Engineer: Let's start with the surface this binder covers. The target is a peptidoglycan binding-like domain-containing protein from Streptomyces, and the binder is a nanobody. Both are numbered straight along the chain.

Target: MASFNLRSPHAIQEALKVLGFDPGPSDGIVGPKTRNAVKAYQGSKNLTADGIVGPITRKALAEDLRALGHDVTE
Starting binder: QVQLQESGGGLVQAGGSLRLSCVASGRTSGLINIVWFRQAPGKERKFVAAIADDNTIYAESVKGRFTISRDNAKNTVHLQMNSLKPEDTAVYYCHSYDLETGRSYWGKGTQVTVSS

Co-folded model of the target and the binder:
Amino acid sequence: MASFNLRSPHAIQEALKVLGFDPGPSDGIVGPKTRNAVKAYQGSKNLTADGIVGPITRKALAEDLRALGHDVTE
Amino acid sequence: QVQLQESGGGLVQAGGSLRLSCVASGRTSGLINIVWFRQAPGKERKFVAAIADDNTIYAESVKGRFTISRDNAKNTVHLQMNSLKPEDTAVYYCHSYDLETGRSYWGKGTQVTVSS
């Protein structure tokens, strides 16, 4: 079990990795690999694949991580 | 240090079933979650199901048809796939991310082909 603060780019990168997407290094820097991983995640959830973690994408990430038993703040 | 190997793929008629396995070997003590993905030719890899301890999540397209589970020894995860459809045709990969070490592990994949 881990804790994720989904306002943190580092935590978003870690969350994407837990869910099997590749954002590149979990360095808190939103580069092309992180944006592409967000787009891939959004596509898998049938969300608009804009590569931006807004409220809808954050909620989807939180739901998936909580369902896997992780502690999440959005 | 950790190796993942998928098995159980094959050719099956629509409406049929297959059971995939993902076996973890090596230093698996930090591996708490397994994610199944699938990738059809020319398409992006798509999430299918995940298990962490006893907790599971599923993609909407497979809910009610697929069941993910873990053996008592916790080194093998299964994906039971029922009521298969041609759109389930893909290479299925298992994946794990170790939050303590920051390492990702992928299997080589197993082909599932569903004919109509």

Analyst: The covered patch joins two stretches of helix. One carries the target's Glu14, Lys17 and Val18, leading into Leu19, Gly20 and Phe21. The other runs from Asp64 to Leu68, with Gly69 and His70 just beyond. Phe4 sits at the edge. It is mostly greasy, with charges at its rim and exposed backbone to bond with. Every structure and every verdict on binding here is computed; nothing has been measured.

Engineer: The starting design is the first running best. Its Tyr97, in CDR3, hydrogen-bonds to the target's Glu14 and lies against Glu14, Lys17 and Val18. Does Y97V make this a weaker binder, by prediction?

Analyst: Yes, far weaker, so the starting design stays. The model finds no dependable placement for Val97. Valine has neither the ring nor the hydroxyl of tyrosine, so it probably cannot replace either kind of contact.

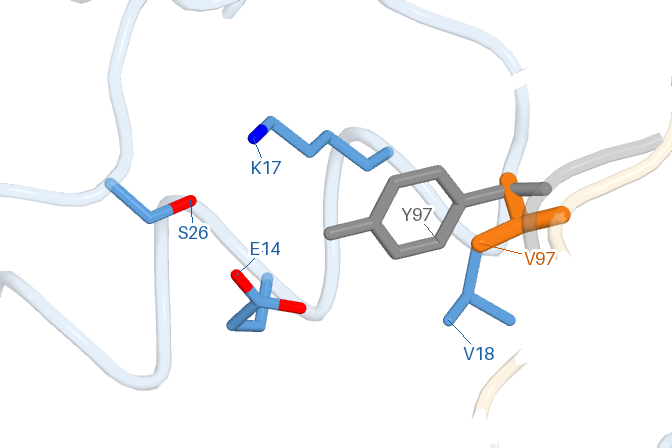
Y97V beside the target's Glu14, Lys17 and Val18, with the old side chain gray, the new one orange and the target's residues blue. Throughout, dashed lines are the polar contacts of just the one model drawn; only those that persist from model to model count as bonds in the text.

Engineer: Next, three mutations together: N55Y and T56F in CDR2, and L99T in CDR3. Asn55 touches the target's Leu68, Thr56 only grazes Ala67, and Leu99 rests on Phe4 and Val18. Would you expect them to loosen the predicted hold?

Analyst: Yes, the predicted hold loosens greatly, and the design is dropped. None of the three new residues has a reliable position. Two bulky rings arrive as a greasy contact is lost, but the trio can't tell us which change does the harm.

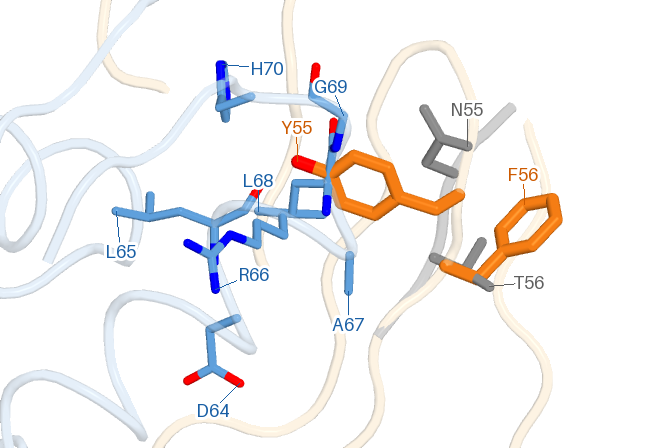
N55Y and T56F laid onto the earlier design's pose, near the target's Ala67 and Leu68.

Engineer: Back to Tyr97 and its contacts with Glu14, Lys17 and Val18. Y97F keeps the ring and removes only the hydroxyl. Is it a stronger or weaker predicted binder than the running best?

Analyst: Much weaker, by prediction, so the starting design still leads. Phe97 gets no trustworthy pose. As the hydroxyl is the only thing removed, its bond to Glu14 probably matters a good deal.

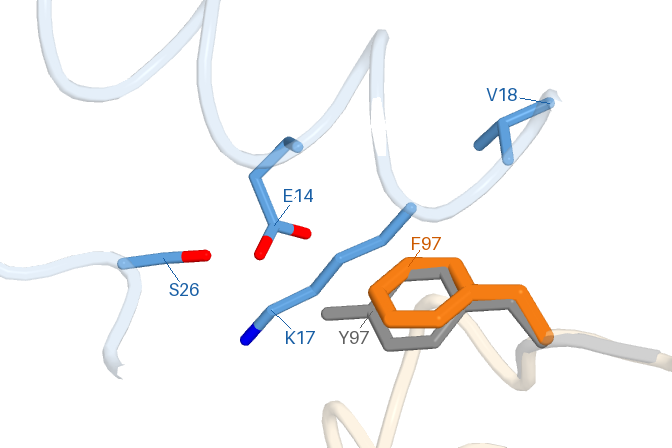
Y97F laid onto the earlier design's pose, with the target's Glu14, Lys17 and Val18.

Engineer: Val35, in CDR1, sits against the target's Leu19. Should I expect V35W to leave predicted binding intact, or change it?

Analyst: Change it, much for the worse, the model predicts. The running best is kept. Trp35 has no settled contacts, and tryptophan is far larger than valine, so a lack of room is a likely reason.

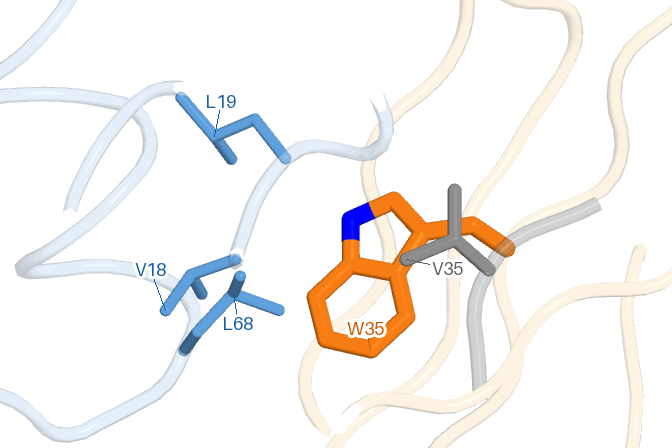
V35W near the target's Val18, Leu19 and Leu68.

Engineer: Tyr97 again, this time Y97E, which puts an acid where the tyrosine meets Glu14, Lys17 and Val18. Does that make a weaker binder, as modelled?

Analyst: Yes, a far weaker one, and it isn't carried forward. Glu97 has no clear placement. Two negative charges near each other would tend to repel, which may outweigh any attraction to Lys17.

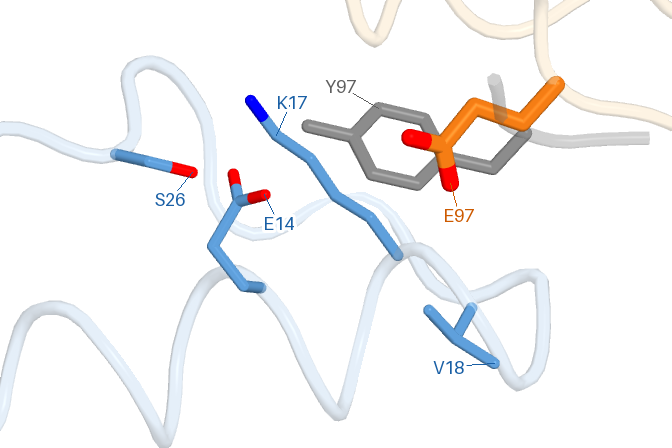
Y97E laid onto the earlier design's pose, with the target's Glu14, Lys17 and Val18.

Engineer: What about the opposite charge? This design combines Y97K with N33S and T56S. Asn33, in CDR1, hydrogen-bonds to the backbone of the target's Val18, Thr56 grazes Ala67, and Tyr97 holds Glu14, Lys17 and Val18. Would you expect a looser predicted hold?

Analyst: Yes, far looser in the prediction, so the starting design remains. No new contact can be relied on at any of the three positions. Lysine could attract Glu14 but would also face Lys17, though the blame can't be divided among the three.

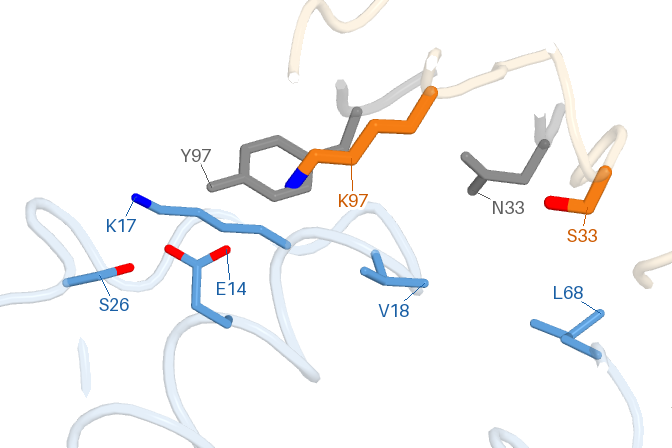
Y97K and N33S, with the target's Glu14, Lys17, Val18 and Leu68.

Engineer: And Y97L, a greasy side chain in place of the tyrosine that touches Glu14, Lys17 and Val18? Is it predicted stronger or weaker than the running best?

Analyst: Weaker by a wide margin, in the prediction, and set aside. Leu97 has no dependable pose. Leucine can still make greasy contact but cannot hydrogen-bond to Glu14, which fits the result for phenylalanine.

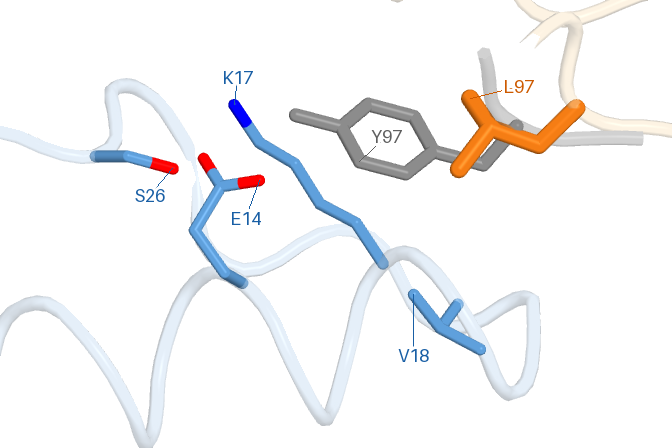
Y97L near the target's Glu14, Lys17 and Val18.

Engineer: Now His95, also in CDR3, which rests on the target's Gly20. Should H95F leave predicted binding intact, or change it?

Analyst: Change it, for the better, by prediction. H95F becomes the running best. Phe95 still rests on Gly20, so the contacts alone don't explain the gain. A greasier ring may simply suit this spot.

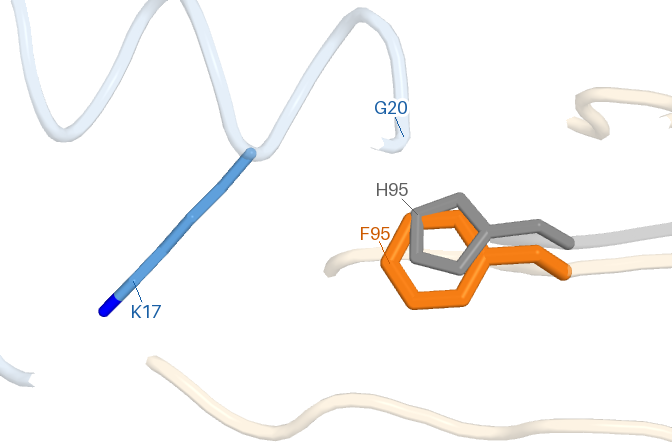
H95F beside the target's Lys17 and Gly20.

Engineer: From that design, take I57L, F95H and Y97F together. Ile57, in CDR2, touches the target's Asp64, Ala67 and Leu68; Phe95 touches Gly20; Tyr97 holds Glu14, Lys17 and Val18. Is the result a weaker binder, as predicted?

Analyst: Yes, far weaker, and the H95F design stays in front. Leu57 loses Ala67, His95 keeps Gly20, and Phe97 keeps only Lys17. The lost bond to Glu14 is a likely contributor, since Y97F also fails alone, but the others may add to it.

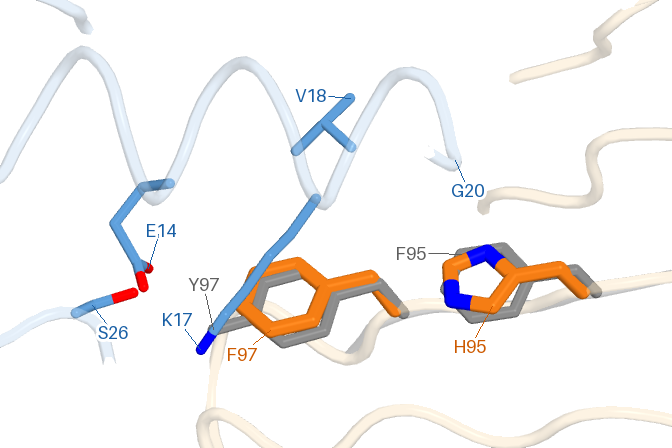
Y97F and F95H, with the target's Glu14, Lys17, Val18 and Gly20.

Engineer: Next, three neighbors in CDR2: A52G, D54T and N55R. Ala52 touches the target's Leu68, Asp54 has no lasting contact, and Asn55 touches Leu68 and bonds to its backbone. Do they loosen the predicted hold?

Analyst: No, the model predicts a tighter one, and all three are carried forward. Arg55 now bonds to the backbone of Arg66 and rests on Ala67. Gly52 only brushes Leu68, and Thr54 has no steady contact. Elsewhere, Asn33 gains Leu68 and a bond to its backbone, while Ala50 lets go of Leu68. Arginine's longer reach may help, but the gain belongs to the set.

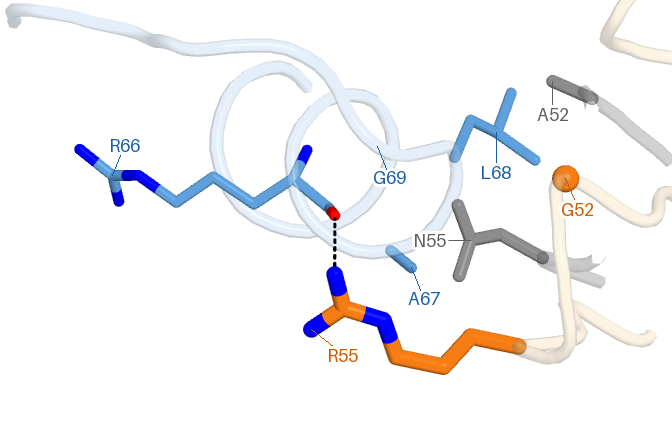
N55R and A52G near the target's Arg66, Ala67, Leu68 and Gly69.

Engineer: In this running best, Asn33 touches the target's Leu68, bonds to its backbone, and also bonds to His70. Is N33Y predicted to be stronger or weaker?

Analyst: Far weaker, in the prediction, so asparagine stays. Tyr33 touches Val18 but loses both bonds. Ile32 picks up Met1, while Val35 comes away from Leu19. The larger side chain probably disturbs its surroundings.

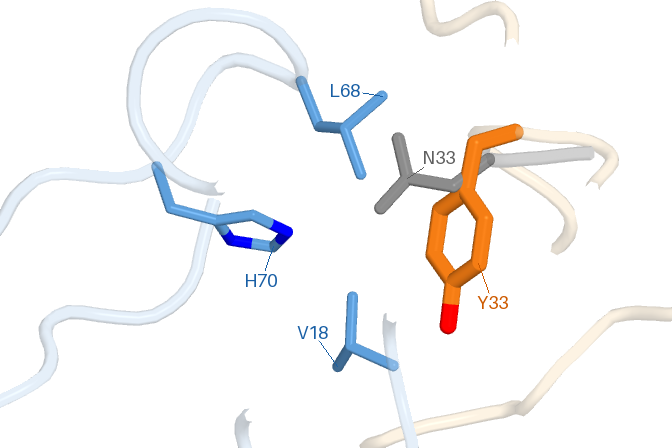
N33Y with the target's Val18, Leu68 and His70.

Engineer: Another trio: I51M, Y97G and L99A. Ile51 grazes the target's Leu68, Tyr97 holds Glu14, Lys17 and Val18, and Leu99 rests on Phe4 and Val18. Will predicted binding stay intact, or change?

Analyst: It changes, much for the worse, by prediction, and the running best stands. None of the new residues is placed with any certainty. Two CDR3 side chains shrink at once, so a loss of contact is expected, but the shares can't be separated.

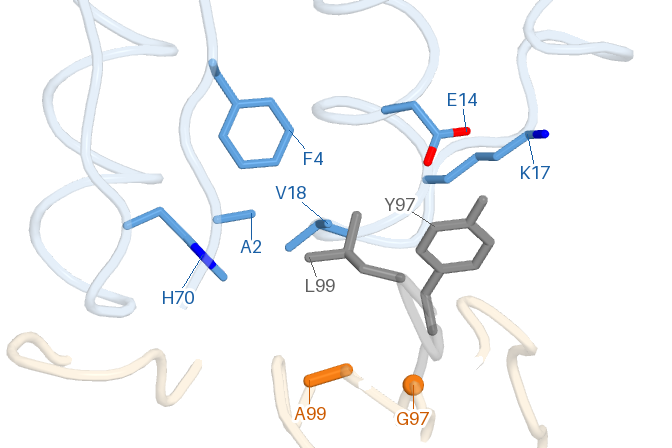
L99A and Y97G laid onto the earlier design's pose, with the target's Phe4, Glu14, Lys17 and Val18.

Engineer: Then I32V, N33T and F95H. Ile32 grazes the target's Met1, Asn33 holds Leu68 and His70, and Phe95 touches Lys17 and Gly20. Does this make a weaker binder, as modelled?

Analyst: Yes, plainly weaker, and not kept. Thr33 touches Val18 and Leu68 without the old bonds, His95 keeps only Gly20, and Val32 just brushes Leu68. Phe37 also loses Leu19, and Ile57 loses Ala67. Fewer polar bonds may explain part of it, but the three changes come as one.

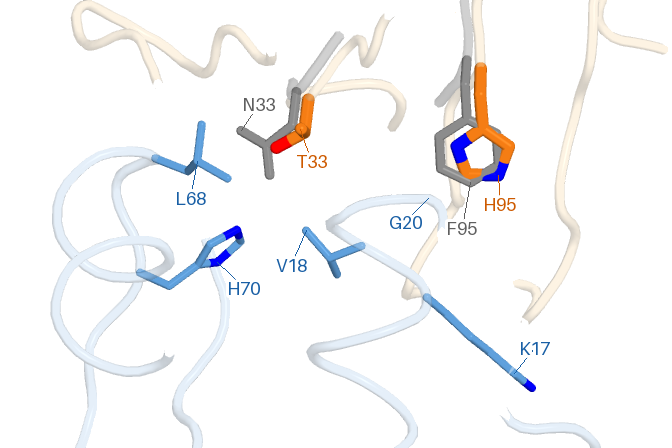
N33T and F95H, with the target's Lys17, Val18, Gly20, Leu68 and His70.

Engineer: Phe95 rests on the target's Lys17 and Gly20. Would a still larger ring, F95W, loosen the predicted hold?

Analyst: Yes, it loosens severely in the prediction, so phenylalanine stays. Trp95 has no reliable placement. Tryptophan is also aromatic, so its extra size is the likelier problem.

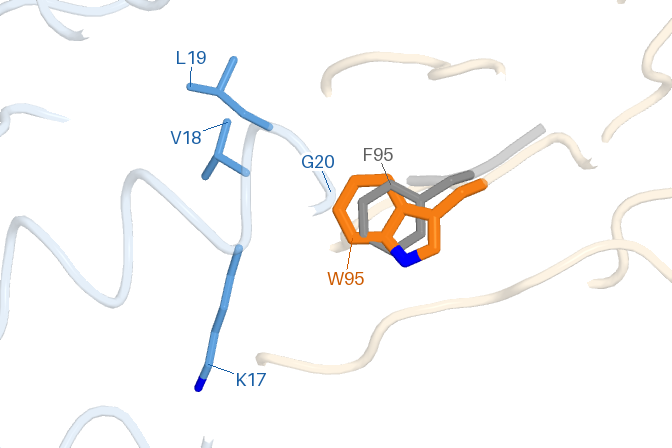
F95W near the target's Lys17, Val18, Leu19 and Gly20.

Engineer: L99T now comes by itself. Leu99 lies on the target's Phe4 and Val18. Is the variant predicted stronger or weaker than the running best?

Analyst: Weaker, by prediction, and leucine is retained. Thr99 touches Ala2 instead of Phe4 and Val18, and Phe37 loses Leu19. A smaller, more polar side chain probably suits this greasy spot less well.

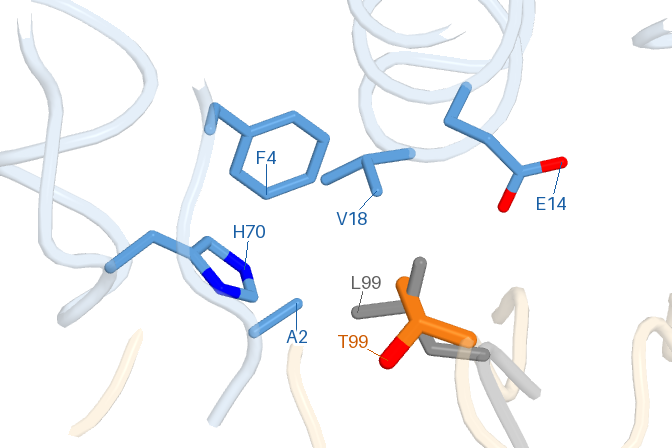
L99T with the target's Ala2, Phe4 and Val18.

Engineer: Consider N33D, D53S and T56A together. Asn33 touches the target's Leu68, bonds to its backbone and bonds to His70. Asp53 and Thr56 have no steady contact. Should predicted binding stay intact, or change?

Analyst: Change, for the better, the model predicts, and this becomes the running best. Asp33 keeps the bond to His70 and touches Val18, Leu68 and His70. Ser53 bonds to Leu68 through both its side chain and its backbone. Thr54 now bonds to the backbone of Ala67 and Gly69, and Arg55 trades its bond to Arg66 for a backbone-to-backbone one with Ala67. Ile57 loses Ala67, and Ala56 adds no steady contact. An acid may suit His70, which can carry positive charge, but the credit is shared.

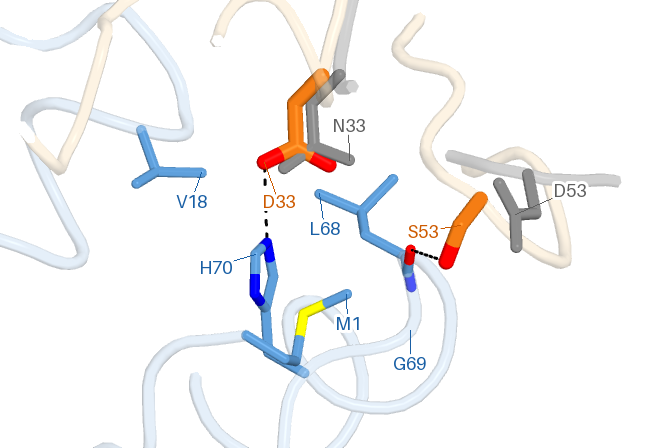
N33D and D53S, with the target's Val18, Leu68, Gly69 and His70.

Engineer: So which design is best overall, and what does it carry?

Analyst: This last one, predicted to bind far better than the start. It carries N33D, A52G, D53S, D54T, N55R, T56A and H95F.

Final binder: QVQLQESGGGLVQAGGSLRLSCVASGRTSGLIDIVWFRQAPGKERKFVAAIGSTRAIYAESVKGRFTISRDNAKNTVHLQMNSLKPEDTAVYYCFSYDLETGRSYWGKGTQVTVSS

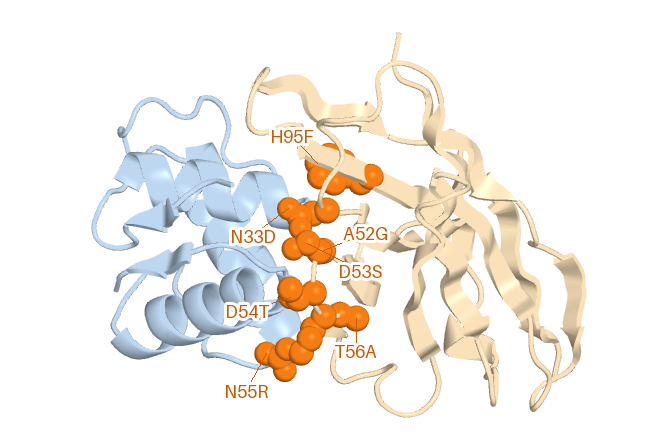
The whole final complex, with the target pale blue, the binder pale orange and the side chains that differ from the start shown as orange spheres.

Engineer: What does this target want from a binder, then?

Analyst: The predictions favor tyrosine at position 97 most clearly. Valine, phenylalanine, glutamate and leucine each fail there alone, so both the ring and the hydroxyl facing Glu14 seem to be needed. At 95, beside Gly20, they favor phenylalanine over histidine, and tryptophan looks too large. Position 99 wants a greasy side chain such as leucine against Phe4 and Val18, and 35 wants a small one such as valine against Leu19.

Position 33 favors a compact polar residue that can bond to His70. Tyrosine fails there alone, while aspartate does well only in company. Across 52 to 55, the favored set is glycine, serine, threonine and arginine, bonding along the backbone from Ala67 to Gly69, though no single member has been shown to earn the gain. Isoleucine at 57, against Asp64 and Leu68, is worth keeping, but its one replacement came with other changes. The main things to avoid are oversized rings at 33, 35 and 95, and any loss of the tyrosine at 97.